# Nanobody substitutions against a bacterial nucleotidyl transferase domain protein

The target is a polymerase nucleotidyl transferase domain-containing protein from Gammaproteobacteria.

Target sequence: MNETNDSNISISPREHAIVRDILKKYIAQYDVWAFGSRVKGPHKPYSDLDLVVMSNQPLEIGVYSDLVDAFTESDLPWKVDIVDWSTTSATFRDIILQRRCLIQKGNEPISKVDLK

Starting nanobody, numbered sequentially rather than by an antibody scheme: DVQLVESGGGLVQPGGSLRLSCAASGFTFSSYDMGWFRQAPGKEREFIGAIRGGSGSTYYAISERGRFTISRDNSKNTLYLQMNSLRPEDTAVYYCAAKPYEYSSLKYSLLYNYWGQGTLVTVSS

Here is the predicted structure of the unmutated complex.
């Protein structure tokens, strides 16, 4: 069932490249996990890609807005939904942590994100 | 005390229309994201759509395909759901929900702090 990190997310290699390039351009500093139906299954062909940005403080409005706009303007055939980790509850965090797949490793030292 | 009270539910024939209202009190309405969810018997609660605080941008579940419209009237502290072209599978208890305006997802029920009691919509001939 699970293979490499890339193959654990039900998206094509071309779609994966689009997502990776956008994440790197706008939020390269953050770890980003995929979760939800494209990781846990089952999903529909047009199901959202669900991402969580592993932030320790709320994302700036400009950063969030630019990221959402980039996904909206992309060639992806489905929506990308962005969750800001710093604003989630413990219960929601438990759900994300049960089944997730790393899609981006952050490129800068950031204070450890509280997983609980 | 935060309160959300849905109204406007009832029996409607297939193809009909219905407008739901959610009266809100106990918080600064314009600064809260507001969402609509529904739960059919024996099913999990399902996201319908939401409207952000501040900007008023809307986001809809793909399954709606333009049949439903969310709006808010900040002067009346009221959230609305206009439902058109209703089908039997739209039969459910409809809930409004609120969370503080945040730059994050709108679609997960676990992100919402406050919930109404629900209003029943039955679509049947």
């Amino acid at each position: 069932m699970n293979e490499t990190n890339d193959s654990n997310i039900s998206i094509s290699p071309r779609e994966h490249a689009i997502v990776r390039d956008i994440l790197k351009k706008y939020i390269a500093q953050y770890d980003v996990w995929a979760f939800g139906s494209r990781v846990k299954g089952p999903h529909k062909p047009y199901s959202d890609l669900d991402l969580v940005v592993m932030s320790n403080q709320p994302l700036e409005i400009g950063v969030y807005s630019d990221l959402v706009d980039a996904f909206t303007e992309s060639d992806l055939p489905w929506k990308v939904d962005i969750v800001d980790w710093s604003t989630t509850s413990a219960t929601f965090r438990d759900i994300i942590l049960q089944r997730r797949c790393l899609i981006q490793k952050g490129n800068e030292p950031i204070s450890k994100v509280d997983l609980k | 005390d935060v309160q959300l009270v849905e109204s406007g539910g009832g029996l409607v024939q297939p193809g009909g229309s219905l407008r739901l209202s959610c009266a809100a009190s106990g918080f600064t309405f314009s600064s809260y994201d507001m969402g609509w969810f529904r739960q059919a018997p024996g099913k999990e609660r399902e996201f319908i759509g939401a409207i952000r605080g501040g900007s008023g941008s809307t986001y809809y579940a793909i399954s709606e395909r333009g049949r439903f419209t969310i709006s808010r009237d900040n002067s009346k502290n009221t959230l609305y759901l206009q439902m058109n072209s209703l089908r039997p599978e739209d039969t459910a208890v409809y809930y409004c929900a609120a969370k503080p305006y945040e730059y994050s997802s709108l679609k997960y029920s676990l992100l919402y702090n406050y919930w109404g009691q629900g209003t029943l919509v039955t679509v049947s001939s």

All structures here are computed, and the binding effects estimated from them have not been tested experimentally.

## Trial 1: E102L/S105N

Q: What does E102L/S105N, in CDR3, do to the starting nanobody?

A: It is predicted to diminish binding sharply. Originally, binder Glu102 rests against target Thr87, while binder Ser105 hydrogen-bonds to target Asp81, pairs backbones with Ile82 and touches Val83. The variant cannot be placed reliably. Asparagine may be too large for the serine's site, but neither substitution is tested alone. The starting nanobody remains the working design.

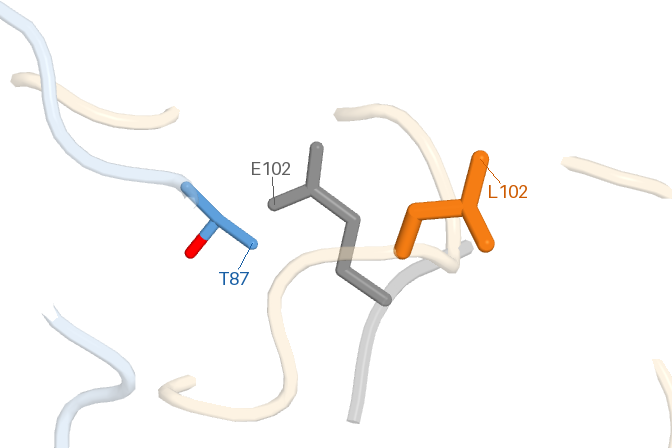
E102L laid onto the earlier pose near target Thr87, with the old side chain gray, the new one orange and the target blue. Each close-up shows one of several predicted models, with close polar atoms joined by dashes; some don't hold up in repeat predictions, and the text doesn't count them.

## Trial 2: Y59K/L110M/L111I

Q: How does Y59K/L110M/L111I, spanning CDR2 and CDR3, fare?

A: The modelled interaction gets much weaker. Binder Tyr59 hydrogen-bonds to target Asp48 and lies against Lys79; lysine forms a salt bridge with Asp48 but loses the second contact. Binder Met110 keeps target Thr91 and Phe92 and adds Ile95, whereas binder Ile111 keeps target Phe92 but loses Thr88. The lost packing may outweigh the gains.

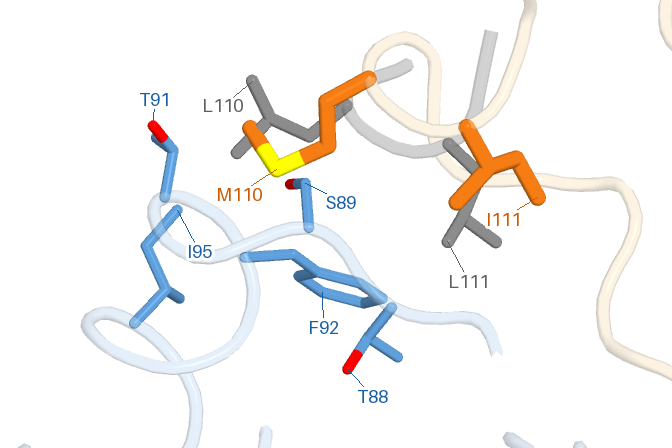
L110M and L111I beside target Thr88, Thr91, Phe92 and Ile95.

## Trial 3: Y103N/L106Y/L110F

Q: What follows from Y103N/L106Y/L110F in CDR3?

A: This set is predicted to be severely damaging. Beforehand, binder Tyr103 covers target Ile61 and Tyr64, binder Leu110 meets target Thr91 and Phe92, and binder Leu106 has no consistent partner. Two new aromatic rings could crowd the loop, but without a dependable model of the complex the cause is uncertain.

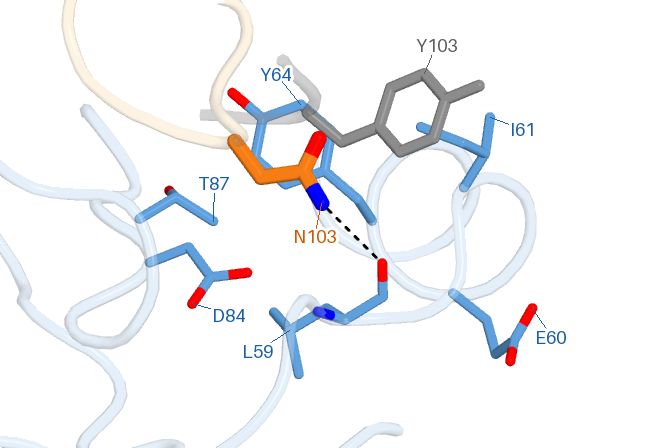
Y103N among target residues including Leu59, Ile61 and Tyr64.

## Trial 4: Y103N

Q: What does Y103N do by itself?

A: It is predicted to boost binding, and it enters the working design. The smaller, polar Asn103 still touches target Tyr64 but loses Ile61 in this model, while binder Glu102 gains a hydrogen bond to target Thr87. Removing the ring may let the loop settle differently. The result also points to L106Y, L110F or their combination with Asn103 as the trouble in trial 3.

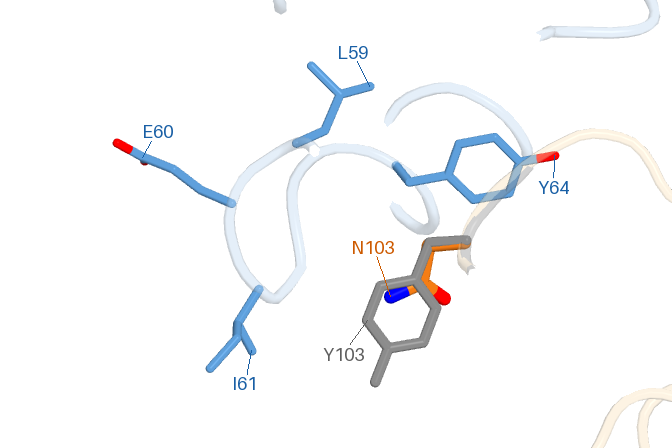
Y103N with target Leu59, Glu60, Ile61 and Tyr64.

## Trial 5: Y108G

Q: How does the design respond to Y108G in CDR3?

A: The substitution is expected to reduce affinity greatly. Binder Tyr108 sets its ring against target Phe35, Val83 and Phe92 and hydrogen-bonds to Asp50. With glycine, no credible binding arrangement emerges. Removing the side chain probably leaves this hydrophobic patch uncovered and may also loosen the loop.

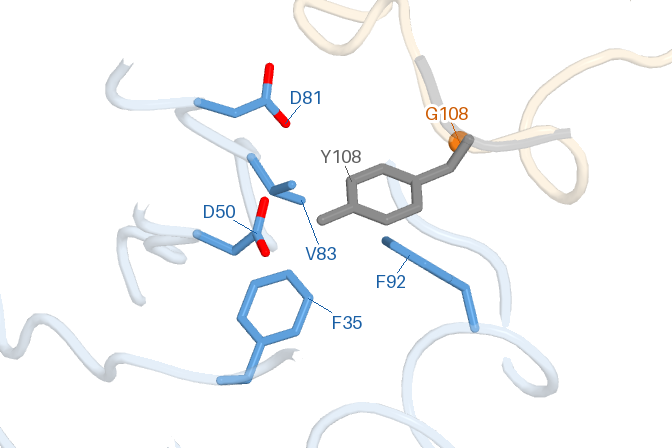
Y108G laid onto the earlier pose, with target Phe35, Asp50, Val83 and Phe92.

## Trial 6: E102P/S104T

Q: What is the effect of E102P/S104T in CDR3?

A: The modelled interaction gets stronger, and both substitutions carry forward. Binder Thr104 keeps serine's hydrogen bonds, from its own backbone to target Tyr64 and to the backbone of target Asp84. It adds packing and a hydrogen bond with target Thr87. Binder Pro102 gives up glutamate's contacts with that threonine, which binder Tyr101 now touches. Proline and the branched threonine may stiffen the loop, though their contributions cannot be separated.

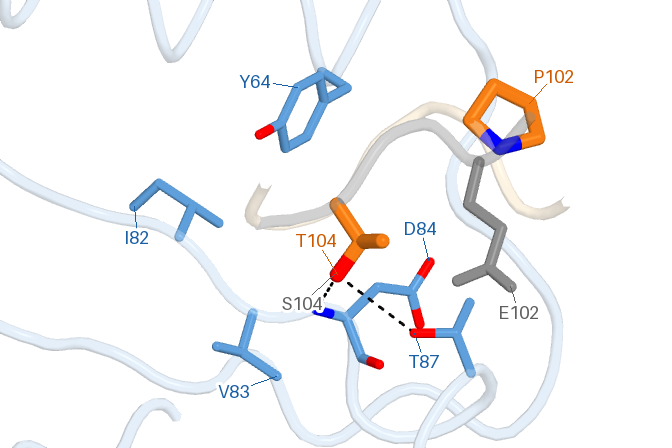
S104T and E102P near target Tyr64, Asp84 and Thr87.

## Trial 7: Y59W/K107R/L110F

Q: Where does Y59W/K107R/L110F, in CDR2 and CDR3, lead?

A: It is predicted to diminish binding steeply. In the working design, binder Lys107 forms salt bridges with target Asp48 and Asp50 and lies against Asp81. Arginine preserves the charge but has a broader tip, and the other substitutions enlarge the side chains facing target Lys79 and Phe92. Crowding is plausible, although the variant's placement is too uncertain to show it.

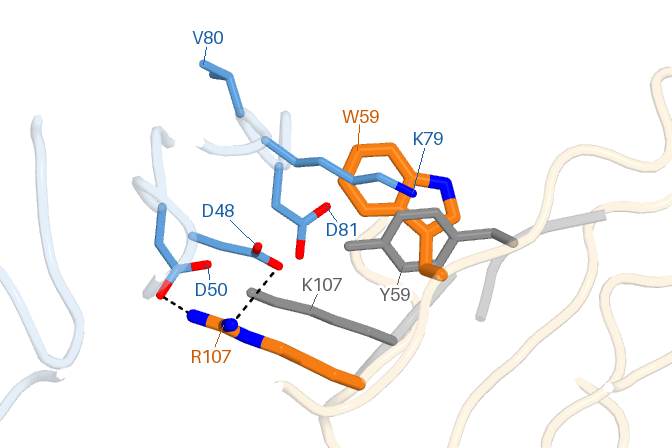
K107R and Y59W near target Asp48, Asp50, Lys79 and Asp81.

## Trial 8: T104G/K107R

Q: What comes of the CDR3 pair T104G/K107R?

A: The pair is predicted to be highly damaging, and it yields no trustworthy complex. Glycine removes the side chain that meets target Thr87 and adds flexibility, while arginine again replaces the lysine at the target's aspartate cluster. Appearing in two unfavorable sets makes K107R suspect, but does not isolate its effect.

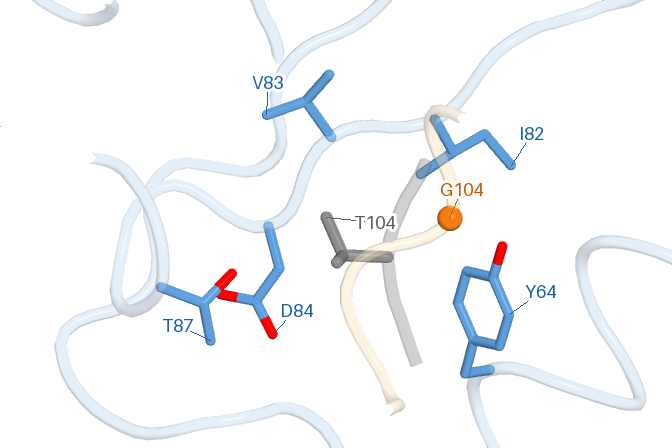
T104G with target Tyr64, Asp84 and Thr87 nearby.

## Trial 9: S55T

Q: How does S55T in CDR2 turn out?

A: It is predicted to be tolerated, with essentially no change. Neither serine nor threonine makes lasting contact with the target, so the extra methyl group probably has little to act on. The working design keeps Ser55.

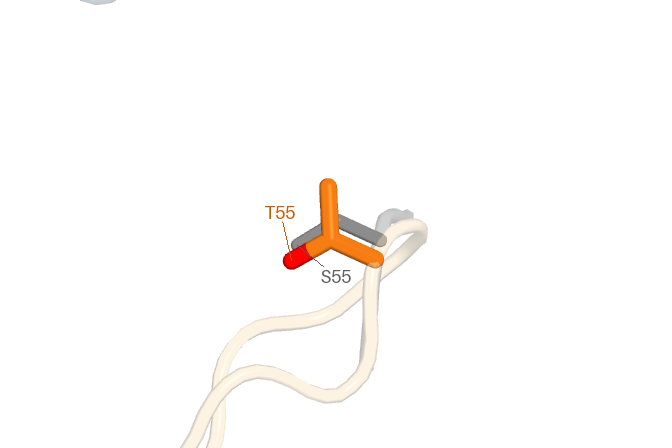
S55T, with no target residue close enough to be drawn.

## Trial 10: R52S/L106F

Q: What happens with R52S/L106F, in CDR2 and CDR3?

A: The modelled interaction gets far weaker. Binder Arg52 hydrogen-bonds to target Tyr64 and leans against it; the short serine does neither. Binder Leu106 only grazes target Asp81, and phenylalanine finds no regular partner. Elsewhere, binder Tyr101 gains target Pro58, but binder Tyr59 loses its hydrogen bond to target Asp48. The missing polar contacts may explain the decline.

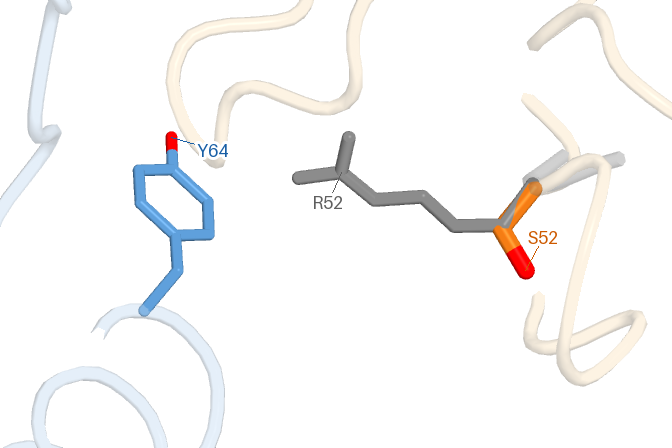
R52S beside target Tyr64.

## Trial 11: Y108R/L110M

Q: What does Y108R/L110M in CDR3 bring?

A: It is expected to reduce affinity substantially. Binder Tyr108 and Leu110 both press on target Phe92, and the variant has no convincing bound position. Arginine could in principle pair with target Asp50, but its charge probably suits the adjoining hydrophobic patch poorly. Methionine's share is unknown.

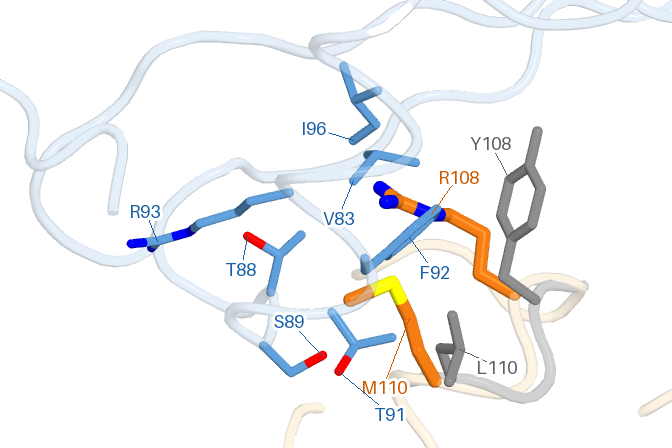
Y108R and L110M laid onto the earlier pose, near target Val83, Thr91 and Phe92.

## Trial 12: R52D/T104Y/L110V

Q: How does R52D/T104Y/L110V compare with the working design?

A: It is predicted to diminish binding greatly. Aspartate shortens the CDR2 side chain that reaches target Tyr64 and reverses its charge. In CDR3, tyrosine puts a large ring where threonine fits against target Asp84 and Thr87, and valine has less reach toward target Thr91 and Phe92. Any of these could matter, and the new contacts cannot be assigned reliably.

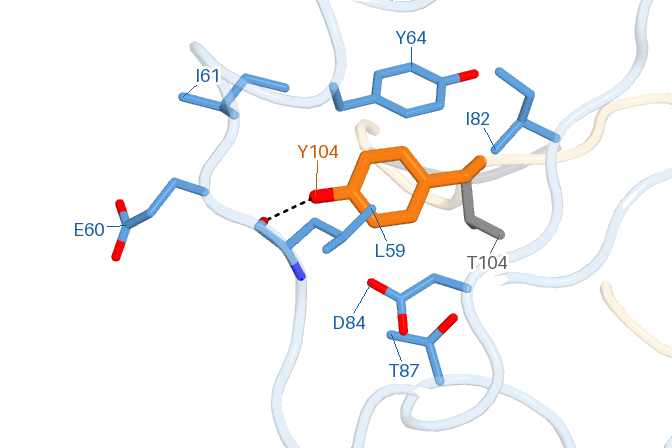
T104Y amid target Ile61, Tyr64, Ile82, Asp84 and Thr87.

## Trial 13: Y101S/N103Q/Y108R

Q: What results from Y101S/N103Q/Y108R in CDR3?

A: The trio is predicted to be very damaging, leaving the bound geometry unresolved. Serine removes the ring that touches target Thr87. Glutamine lengthens binder Asn103, which in the working design now hydrogen-bonds to the backbone of target Leu59 and contacts Ile61 and Tyr64. As in trial 11, arginine may be a poor substitute for the ring at binder position 108, though again it has company.

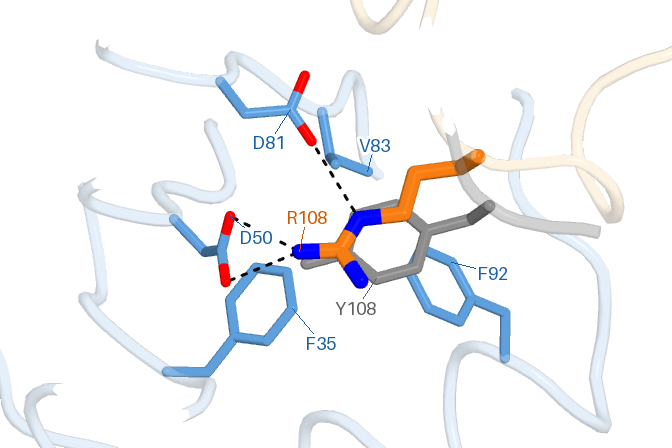
Y108R with target Phe35, Asp50, Val83 and Phe92.

## Trial 14: R52K/Y101W/T104D

Q: How does R52K/Y101W/T104D, across CDR2 and CDR3, perform?

A: The modelled interaction gets markedly weaker. Binder Lys52 loses arginine's hold on target Tyr64 despite having the same charge. Binder Trp101 keeps target Thr87 and adds Pro58, while binder Asp104 preserves threonine's hydrogen bonds and packs against target Val83 and Asp84. The cost may come from losing arginine, or from placing a negative charge beside target Asp84.

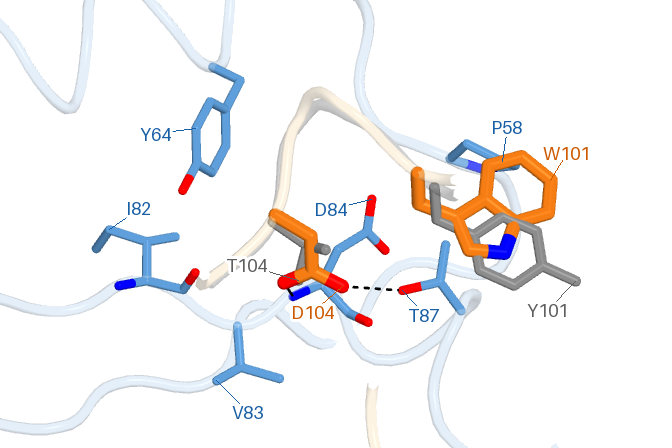
T104D and Y101W near target Pro58, Tyr64, Asp84 and Thr87.

## Trial 15: D33T/N103Y/Y108F

Q: What does D33T/N103Y/Y108F, in CDR1 and CDR3, do?

A: It is predicted to leave binding about the same, and it is not carried forward. Binder position 33 has no stable target contact either way. Binder Tyr103 touches target Ile61 and Tyr64 but lacks asparagine's bond to Leu59. Binder Phe108 keeps the hydrophobic contacts and touches target Asp50 without hydrogen bonding. Packing also lapses between binder Ile62 and target Tyr46, and between binder Thr104 and target Thr87. Gains and losses may cancel.

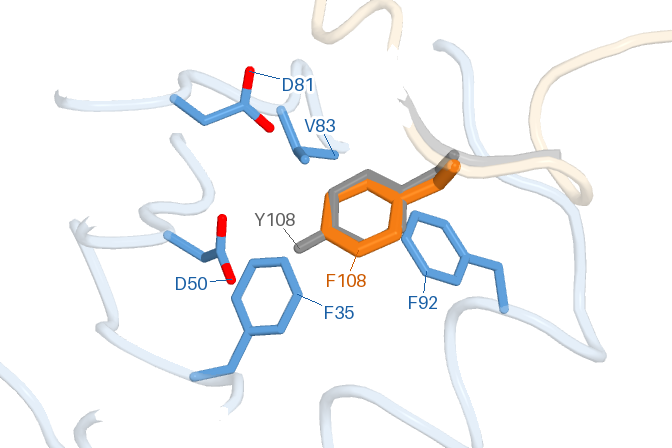
Y108F beside target Phe35, Asp50, Val83 and Phe92.

## Trial 16: K99Q/P100R/Y108F

Q: What follows from K99Q/P100R/Y108F in CDR3?

A: It is expected to enhance affinity, and all three substitutions are kept. Binder Phe108 sits against target Phe35, Asp50, Val83 and Phe92, suggesting that tyrosine's hydroxyl is dispensable. Binder positions 99 and 100 have no persistent target contact before or after. Binder Thor104 loses its contacts with target Thr87 and its packing against Asp84. These contacts do not explain the gain; altered loop shape is one possibility.

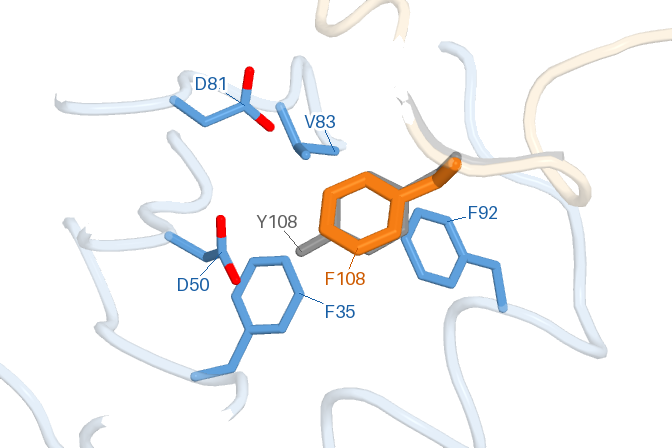
Y108F with target Phe35, Asp50, Asp81, Val83 and Phe92.

## The resulting design

The best design overall comes from trial 16. It carries K99Q/P100R/E102P/Y103N/S104T/Y108F and is predicted to bind far more strongly than the starting nanobody, with a confidently modelled interface.

Final sequence: DVQLVESGGGLVQPGGSLRLSCAASGFTFSSYDMGWFRQAPGKEREFIGAIRGGSGSTYYAISERGRFTISRDNSKNTLYLQMNSLRPEDTAVYYCAAQRYPNTSLKFSLLYNYWGQGTLVTVSS

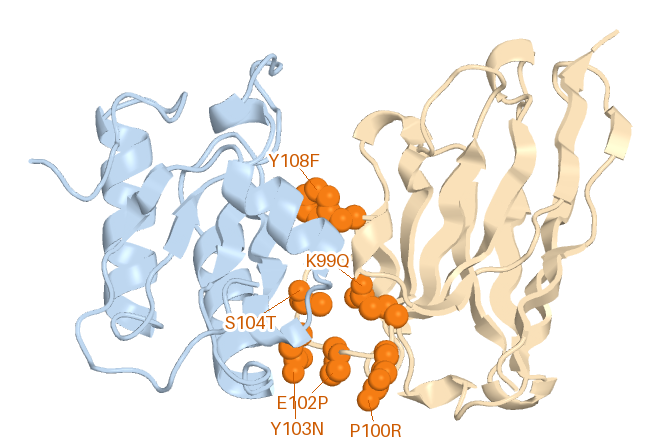
The whole final complex, with the target pale blue, the binder pale orange and side chains that differ from the start as orange spheres.

## What this target wants from a binder

The predictions favor an interface carried mainly by CDR3. Binder position 108 suits an aromatic ring, phenylalanine or tyrosine, over target Phe35, Val83 and Phe92, with binder Leu110 and Leu111 extending the nonpolar cover. Binder Lys107 supplies positive charge to target Asp48 and Asp50.

Compact polar residues are favored at binder positions 103 to 105, where asparagine, threonine and serine hydrogen-bond to the target backbone at Leu59, Asp84 and Ile82, respectively. In CDR2, the favored design retains Arg52 against target Tyr64 and Tyr59 against target Lys79. Binder Gln99, Arg100 and Pro102 accompany predicted gains, possibly by shaping the loop.

The clearest thing to avoid is glycine at binder position 108. Evidence from combined substitutions also argues, less firmly, against arginine at 107 or 108, aromatic rings at 106 or 110, replacing Arg52, and glycine, tyrosine or aspartate at 104.